Student: The target is a bacterial protein containing a transcriptional coactivator p15 (PC4) C-terminal domain: MAEFTFNIEEHLLTLSENDKGWTKELNRVSFNGAEAKWDIRTWSPDHTKMGKGITLTNEEFKTILDAFRK

The starting antibody Fv is: VH: QVQLQQSGAELAKPGASVNLSCKASGYSDDIYFIHWVKQRPGQGLEWIGYIFPDLGSTSYNQQFKDKATLTADKSSSTAYMQLSRLTYEDSSVYYCARLSYSDSPDGDLLDVWGTGTTVTVSS VL: DVLMTQIPLSLPVSLGDQASISCRSSQNLQKGNAKSLLEWYLQKPGQSPKLLIYKVSNRASGVPDRFSGSGSGTDFTLKISRVEAEDLGVYYCFQRFHIPKTFGSGTKLEIK

Co-folded model of the target and the binder:
């Protein structure tokens, strides 16, 4: 059985940090070697553990960006 | 289609600052990052950092964090790099590069480079 | 910082030769099955760099199939099956896996 893997390819924003050093971030993340997607998720301080989050396709992320561009 | 036009050569004295620009022309809907790269005369490439223009988010090589400041102006499609407290070691060609990720099944990485801006620091 | 070491620093060739360029990273560029974020760039004399290979082995658009990339972990190779005059210049490997992102020292491919 192949192990679950992830790689943070790009870091964009740190949205918040809790008192234990966990951050909520916007990144581009590759899961299991798949093409990276836009990802909003909590992370442990050393980024070895991930918390709850959601991924967005490029098109979904563009939709969000376009909503703020007018 | 997309081209990057970099600002002209800079001649500056030690201790000064310079502002370099990187203007995109041509149409693109792609989500992209603007990377900046240093090349000293006759030497290799050093990654300075990138900016994500849509959000203004930056990532820096720690060696350049107190040297370079990256900004972008979305209305003019222009990215900027300010180099501060110049020394002779800052004399180099500086490239900007647009890197984008296609949303195709293959996820192609696409690159477009500017022609470089030469900065010369001299007494 | 991840040090990217290229061997050789200079590679003289005759046109039509096979060429092989090595790139070694000081840290692993691979996590489980995730592909290494390792790229190869060519800078021809007097020009800006240009992407040849991304994710170890994927040729960028318009790059001839005489260019191939391979490797994993810390050891990566770029091969040119038949060197042409347009291939001359300096080759750089580049890792985007760790921050800061880093280029290799460069390999100059030259005639003779």
């Amino acid at each position: 059985m192949a192990e679950f893997t992830f790689n943070i390819e790009e870091h964009l924003l740190t949205l918040s940090e809790n008192d234990k050093g966990w951050t909520k971030e916007l990144n581009r993340v590759s899961f299991n070697g798949a093409e990276a997607k836009w990802d909003i998720r909590t992370w442990s301080p050393d980024h070895t553990k991930m918390g709850k989050g959601i991924t967005l396709t490029n098109e979904e992320f563009k939709t969000i960006l376009d909503a703020f561009r007018k | 289609q997309v081209q990057l036009q970099q600002s002209g050569a800079e001649l500056a004295k030690p201790g000064a600052s310079v502002n370099l620009s990187c203007k995109a022309s041509g149409y693109s809907d792609d989500i992209y990052f603007i990377h900046w790269v240093k090349q000293r005369p006759g030497q290799g490439l050093e990654w300075i950092g990138y900016i994500f223009p849509d959000l203004g988010s930056t990532s820096y090589n720690q060696q350049f964090k107190d040297k370079a400041t990256l900004t972008a102006d979305k209305s003019s499609s222009t990215a900027y790099m300010q180099l501060s407290r110049l020394t002779y070691e800052d004399s180099s060609v500086y490239y900007c590069a647009r890197l984008s990720y296609s949303d195709s099944p293959d996820g192609d990485l696409l690159d477009v480079w500017g022609t470089g801006t030469t900065v010369t620091v001299s007494s | 910082d991840v040090l990217m070491t290229q061997i050789p620093l200079s590679l003289p060739v005759s046109l039509g030769d096979q060429a092989s360029i090595s790139c070694r990273s000081s840290q692993n560029l691979q996590k489980g099955n995730a592909k290494s974020l390792l790229e190869w760039y060519l800078q021809k004399p007097g020009q800006s760099p240009k992407l040849l290979i991304y994710k170890v082995s994927n040729r960028a658009s318009g790059v001839p199939d005489r260019f191939s990339g391979s490797g994993s972990g810390t050891d990566f190779t770029l091969k040119i099956s038949r060197v042409e005059a347009e291939d001359l210049g300096v080759y750089y490997c580049f890792q985007r896996f760790h921050i800061p992102k880093t280029f290799g020292s460069g390999t100059k491919l030259e005639i003779k």

Where do they meet?

Tutor: On target strands bearing Glu10, Leu12, Arg28 and Trp38, and a helix bearing Phe61, Lys62, Leu65 and Arg69. Numbering is sequential along each chain; antibody residues are marked VH or VL, and unmarked residues are the target's. All structures and effects here come from computed predictions, without experimental confirmation.

Student: What does VH D29V do? That CDR-H1 aspartate makes a backbone hydrogen bond with Lys62.

Tutor: It is predicted to diminish binding. Valine rests against Lys62 without the bond; perhaps its branched side chain suits this loop poorly.

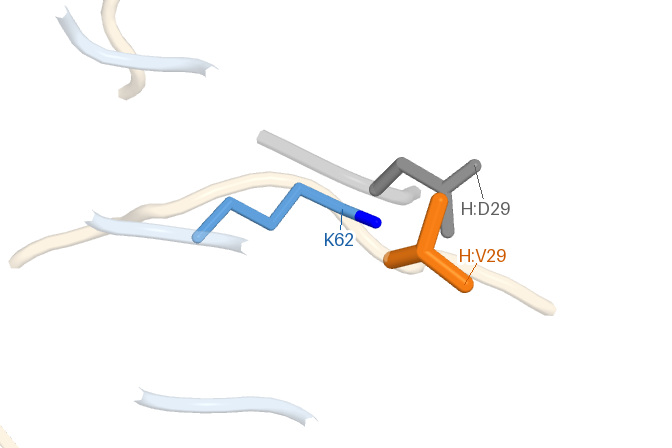
VH D29V beside Lys62, with the old side chain gray, the new one orange and target residues blue. In every panel, a dashed line is a polar contact in that particular model; a bond that most other predictions lack is treated as absent in the text.

Student: Take VH Y50F, L55F and Y101R together. In CDR-H2, VH Tyr50 hydrogen-bonds to Glu10 and the His11 backbone, and VH Leu55 touches Leu13; in CDR-H3, VH Tyr101 lies against Arg28.

Tutor: Predicted binding diminishes. VH Phe55 reaches additional hydrophobic residues, but VH Phe50 lacks the hydrogen-bonding hydroxyl, and VH Arg101 only grazes Arg28, a like charge. Either could contribute.

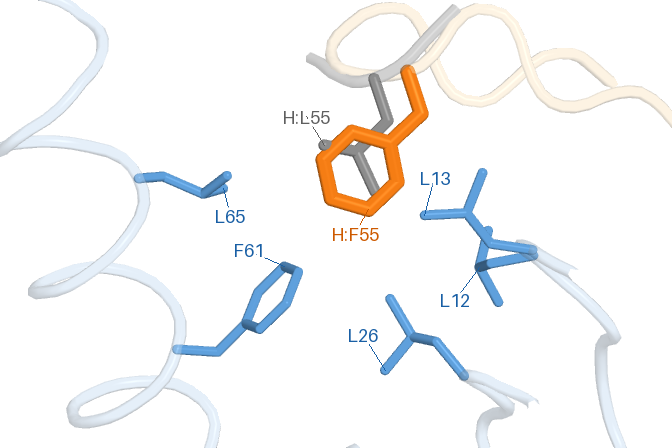
VH L55F among Leu12, Leu13, Leu26, Phe61 and Leu65.

Student: And VH L55F with Y101F and G107L? VH Gly107 only brushes Glu35.

Tutor: The prediction is essentially unchanged. VH Phe55 nestles into a hydrophobic patch spanning strands and helix, while VH Phe101 leaves Arg28 and VH Leu107 finds no lasting partner. Gains and losses may cancel.

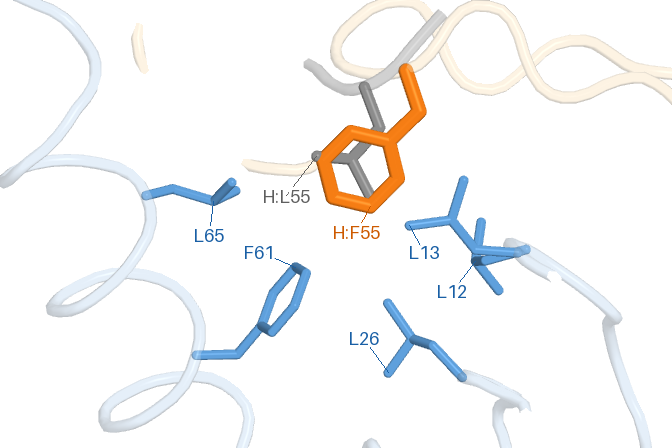
VH L55F with Leu12, Leu13, Leu26, Phe61 and Leu65.

Student: What about VH L55R alone, replacing the leucine on Leu13?

Tutor: Expected binding diminishes sharply, and no reliable binding arrangement emerges. Burying a charge in that hydrophobic patch is probably costly.

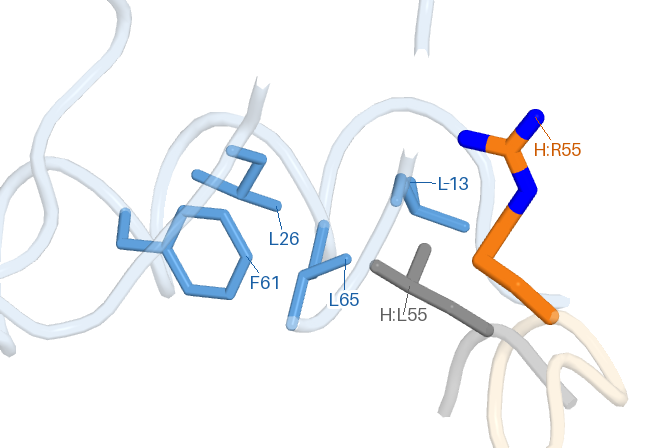
VH L55R near Leu13, Leu26, Phe61 and Leu65.

Student: Consider VH F52D, Y101K and S102R. VH Phe52 sits against Leu12, Trp38 and Phe61, VH Tyr101 against Arg28, and VH Ser102 skims Asn58.

Tutor: This mutant is predicted to diminish binding severely, leaving its placement uncertain. Swapping a well-packed ring for a carboxylate and adding positive charges near Arg28 are both plausible causes.

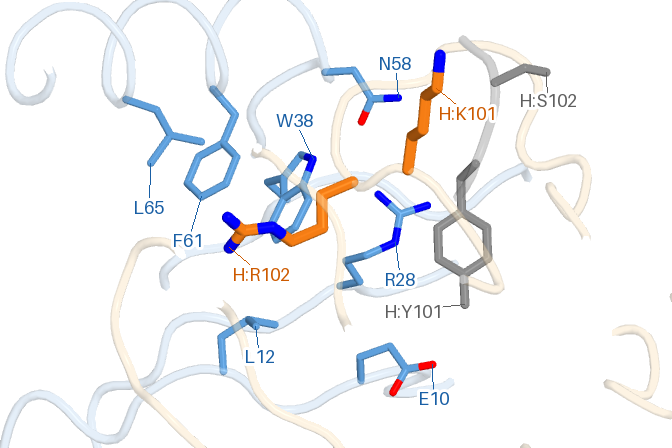
VH S102R and Y101K, laid onto the baseline pose near Glu10, Arg28, Trp38 and Asn58.

Student: How does VH I31V fare? This CDR-H1 isoleucine contacts Trp38, Phe61 and Lys62.

Tutor: Modelled binding holds about steady. Valine misses Phe61 but keeps the other two, and VH Asp103 gains hydrogen bonds to the Asn58 and Glu59 backbone. A smaller hydrophobe seems adequate.

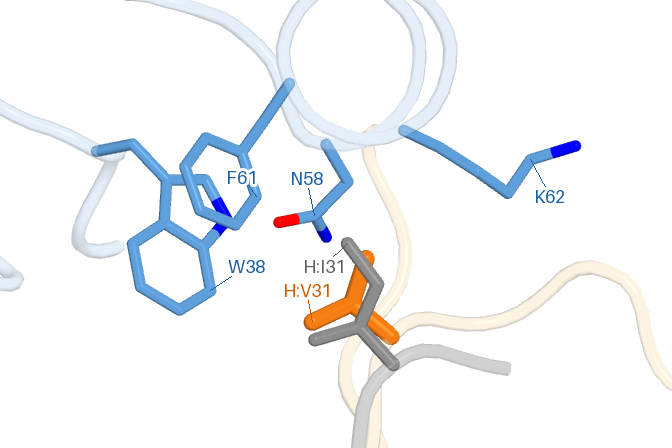
VH I31V beside Trp38, Asn58, Phe61 and Lys62.

Student: And VH D29G, at the aspartate whose backbone bonds to Lys62?

Tutor: No real change is predicted. Glycine's backbone bonds to Arg69 instead. The aspartate side chain appears dispensable, so valine's trouble may lie in its shape.

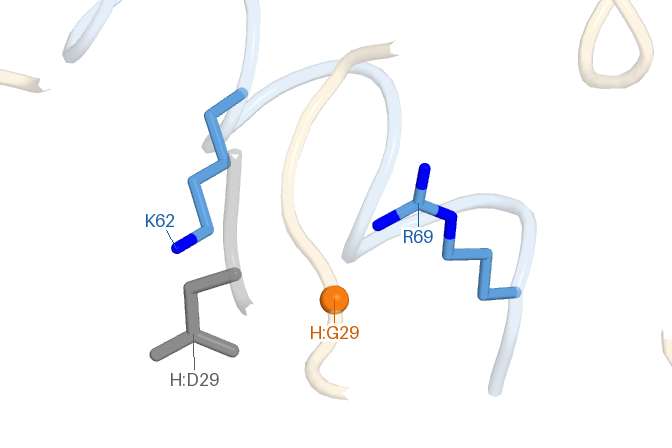
VH D29G with Lys62 and Arg69.

Student: What of VL A34F? That CDR-L1 alanine hardly reaches Gly33.

Tutor: The mutation is predicted to diminish binding. The ring settles on Gly33, but VH Tyr50 and VL Lys101 lose their bonds to Glu10. Bulk at this edge may nudge the antibody aside.

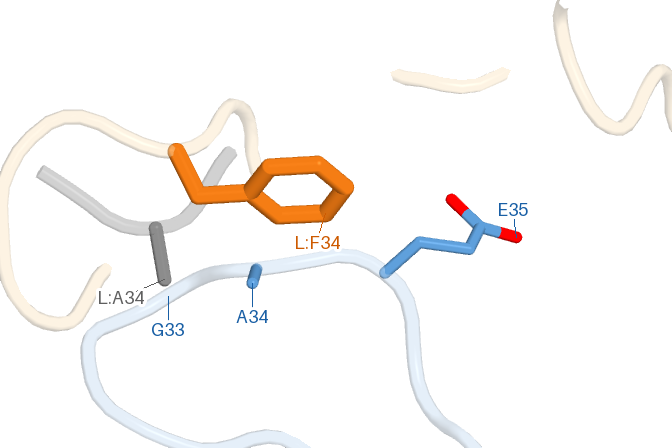
VL A34F near Gly33, Ala34 and Glu35, with the old binder laid onto the new pose.

Student: Then VH F33S? This CDR-H1 phenylalanine presses on Glu10, Leu12, Arg28 and Trp38.

Tutor: It is predicted to boost binding and becomes the baseline. Serine scarcely touches Glu10, but VH Tyr101 now lies against Glu10 and Trp38, and VH Asp103 against Thr57. Removing the ring seems to let CDR-H3 settle closer, outweighing lost bonds from VH Tyr50 and VL Arg96 to Glu10.

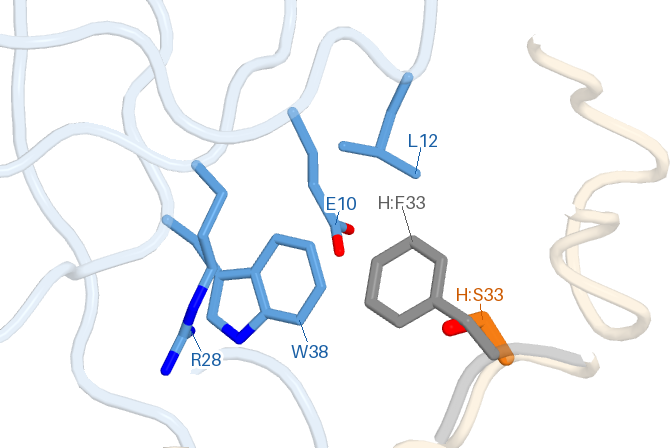
VH F33S beside Glu10, Leu12, Arg28 and Trp38.

Student: How about VH S57R, VH S102D and VL L37N? VH Ser57 hydrogen-bonds to the Leu12 backbone, VH Ser102 grazes Arg28 and Asn58, and VL Leu37 leans on Glu9.

Tutor: Together they greatly diminish predicted binding. VH Arg57 bonds to the His11 backbone instead, the VH Asp102 backbone bonds to Arg28, and VL Asn37 nearly loses Glu9. VH Phe52 also leaves Phe61, so the new polar contacts may come at the expense of snug packing.

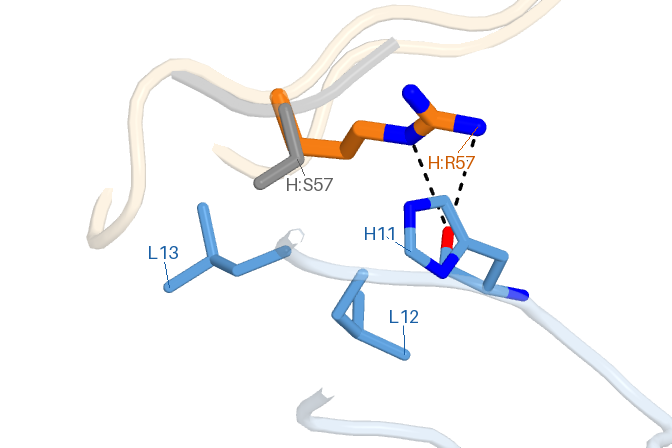
VH S57R beside His11, Leu12 and Leu13.

Student: Suppose VH S33L, VH S102I and VL A34G. The serines lightly touch Glu10 and Arg28 respectively, and VL Ala34 now rests on Gly33.

Tutor: Computed binding diminishes steeply. VH Leu33 meets Glu10 and VH Ile102 meets Arg28, while VL Gly34 loses contact. VH Tyr50 and VH Tyr101 stop packing against Glu10, suggesting renewed crowding, though no mutation is isolated.

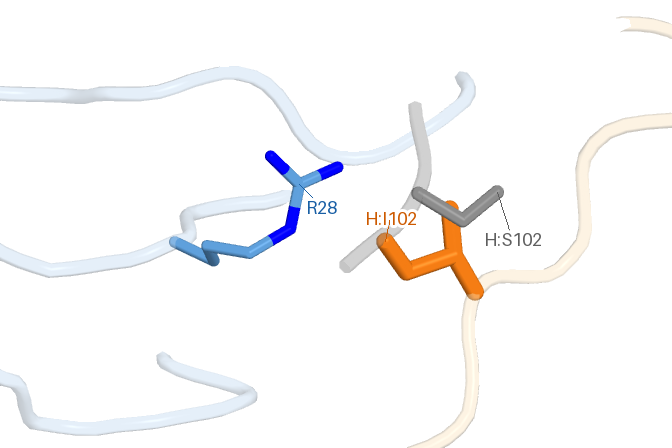
VH S102I beside Arg28, with the old binder laid onto the new pose.

Student: And VL A34G with A60F and P100E? VL Ala34 touches Gly33, while VL Ala60 in CDR-L2 and VL Pro100 in CDR-L3 have no steady target contact.

Tutor: The trio is predicted to boost binding, and all three join the baseline. VL Gly34 just brushes Gly33, the other two stay off the target, and VL Ile99 gains contact with Ile8. Replacing proline might relax CDR-L3, but the contacts cannot assign credit.

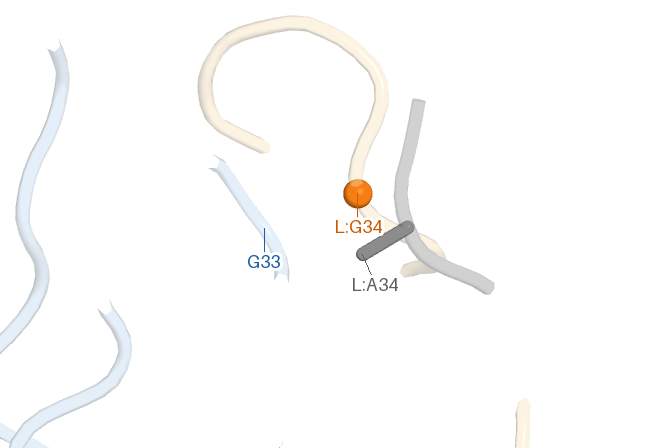
VL A34G beside Gly33.

Student: What happens with VL G34D, at that glycine brushing Gly33?

Tutor: Expected binding stays about level. Aspartate touches Gly33 and hydrogen-bonds to its backbone, perhaps merely replacing bonds to water. The baseline keeps glycine.

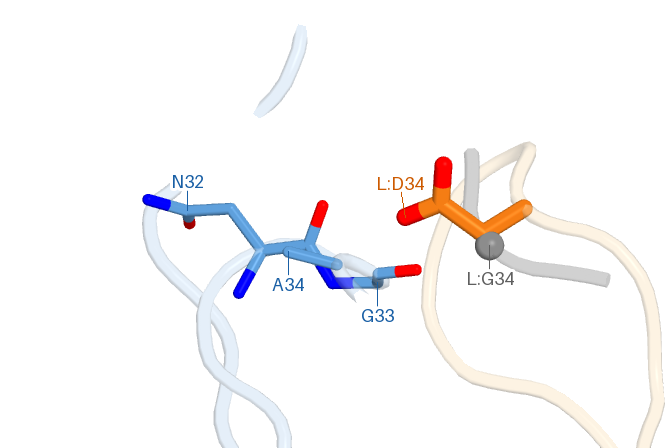
VL G34D near Asn32, Gly33 and Ala34.

Student: Take VH Y27K, VH F52W and VL I99P. VH Tyr27 has no stable target contact, VH Phe52 sits against Leu12, Trp38 and Phe61, and VL Ile99 against Ile8.

Tutor: These are predicted to diminish binding markedly. VH Trp52 additionally reaches Leu26, but VH Asp54 leaves Leu65, VL Pro99 only skims Ile8 and Glu9, and VH Lys27 stays off the target. An oversized ring or altered loop shapes could be responsible.

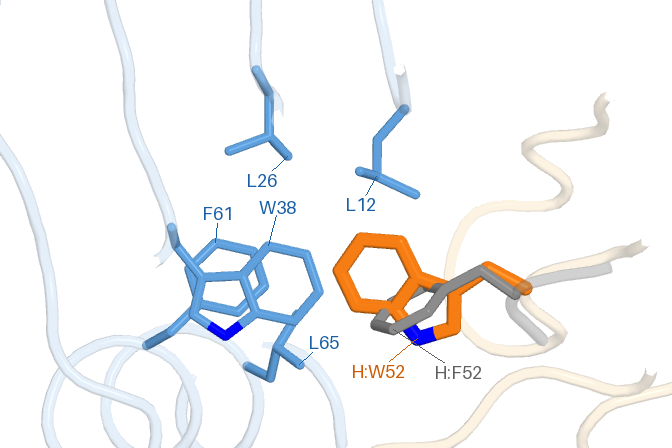
VH F52W among Leu12, Leu26, Trp38, Phe61 and Leu65.

Student: And VH D30S, where the CDR-H1 aspartate barely reaches Lys62?

Tutor: The predicted effect is negligible. Serine is equally peripheral, and neighbouring VH Ile31 trades Phe61 and Leu65 for Trp38 and Asn58. The charge apparently contributes little.

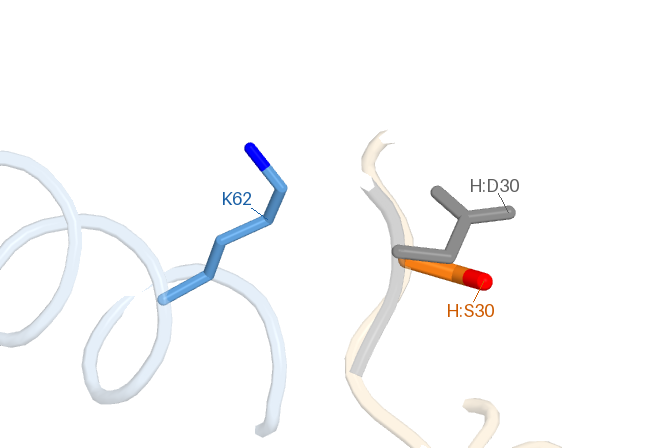
VH D30S beside Lys62.

Student: Which design comes out best overall?

Tutor: The baseline carrying VH F33S and VL A34G, A60F and P100E. It is predicted to bind far better than the start, with a confidently modelled interface: VH: QVQLQQSGAELAKPGASVNLSCKASGYSDDIYSIHWVKQRPGQGLEWIGYIFPDLGSTSYNQQFKDKATLTADKSSSTAYMQLSRLTYEDSSVYYCARLSYSDSPDGDLLDVWGTGTTVTVSS VL: DVLMTQIPLSLPVSLGDQASISCRSSQNLQKGNGKSLLEWYLQKPGQSPKLLIYKVSNRFSGVPDRFSGSGSGTDFTLKISRVEAEDLGVYYCFQRFHIEKTFGSGTKLEIK

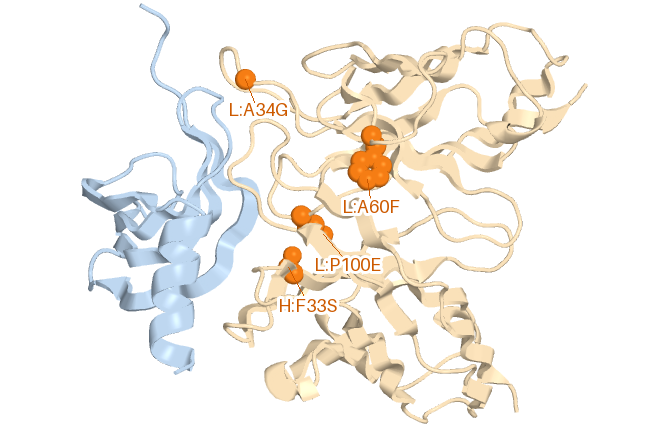
The final complex, with the target pale blue, the binder pale orange and side chains that differ from the start as orange spheres.

Student: So what does this target want from a binder?

Tutor: The predictions favor hydrophobic side chains on the patch between its strands and helix: VH Phe52 against Leu12, Trp38 and Phe61, VH Leu55 against Leu13, and isoleucine or valine at VH 31. They also favor a small residue at VH 33, apparently making room for VH Tyr101 to cover Arg28 and Trp38 and hydrogen-bond to Glu10.

Around that core, the best model has VH Tyr50 and VH Ser57 bonding to the strand backbone, and VH Asp103 to the helix backbone. Salt bridges join VH Asp54 to Arg69, VH Asp108 to Arg28 and VL Lys55 to Glu35, while VL Leu37, VL Phe97 and VL Ile99 cover Glu9, Asn7 and Ile8.

The predictions argue against charge in the hydrophobic patch, bulk at VH 33 or VL 34, and valine at VH 29. Positive charge near Arg28 also looks unfavorable, though it appears only alongside other mutations.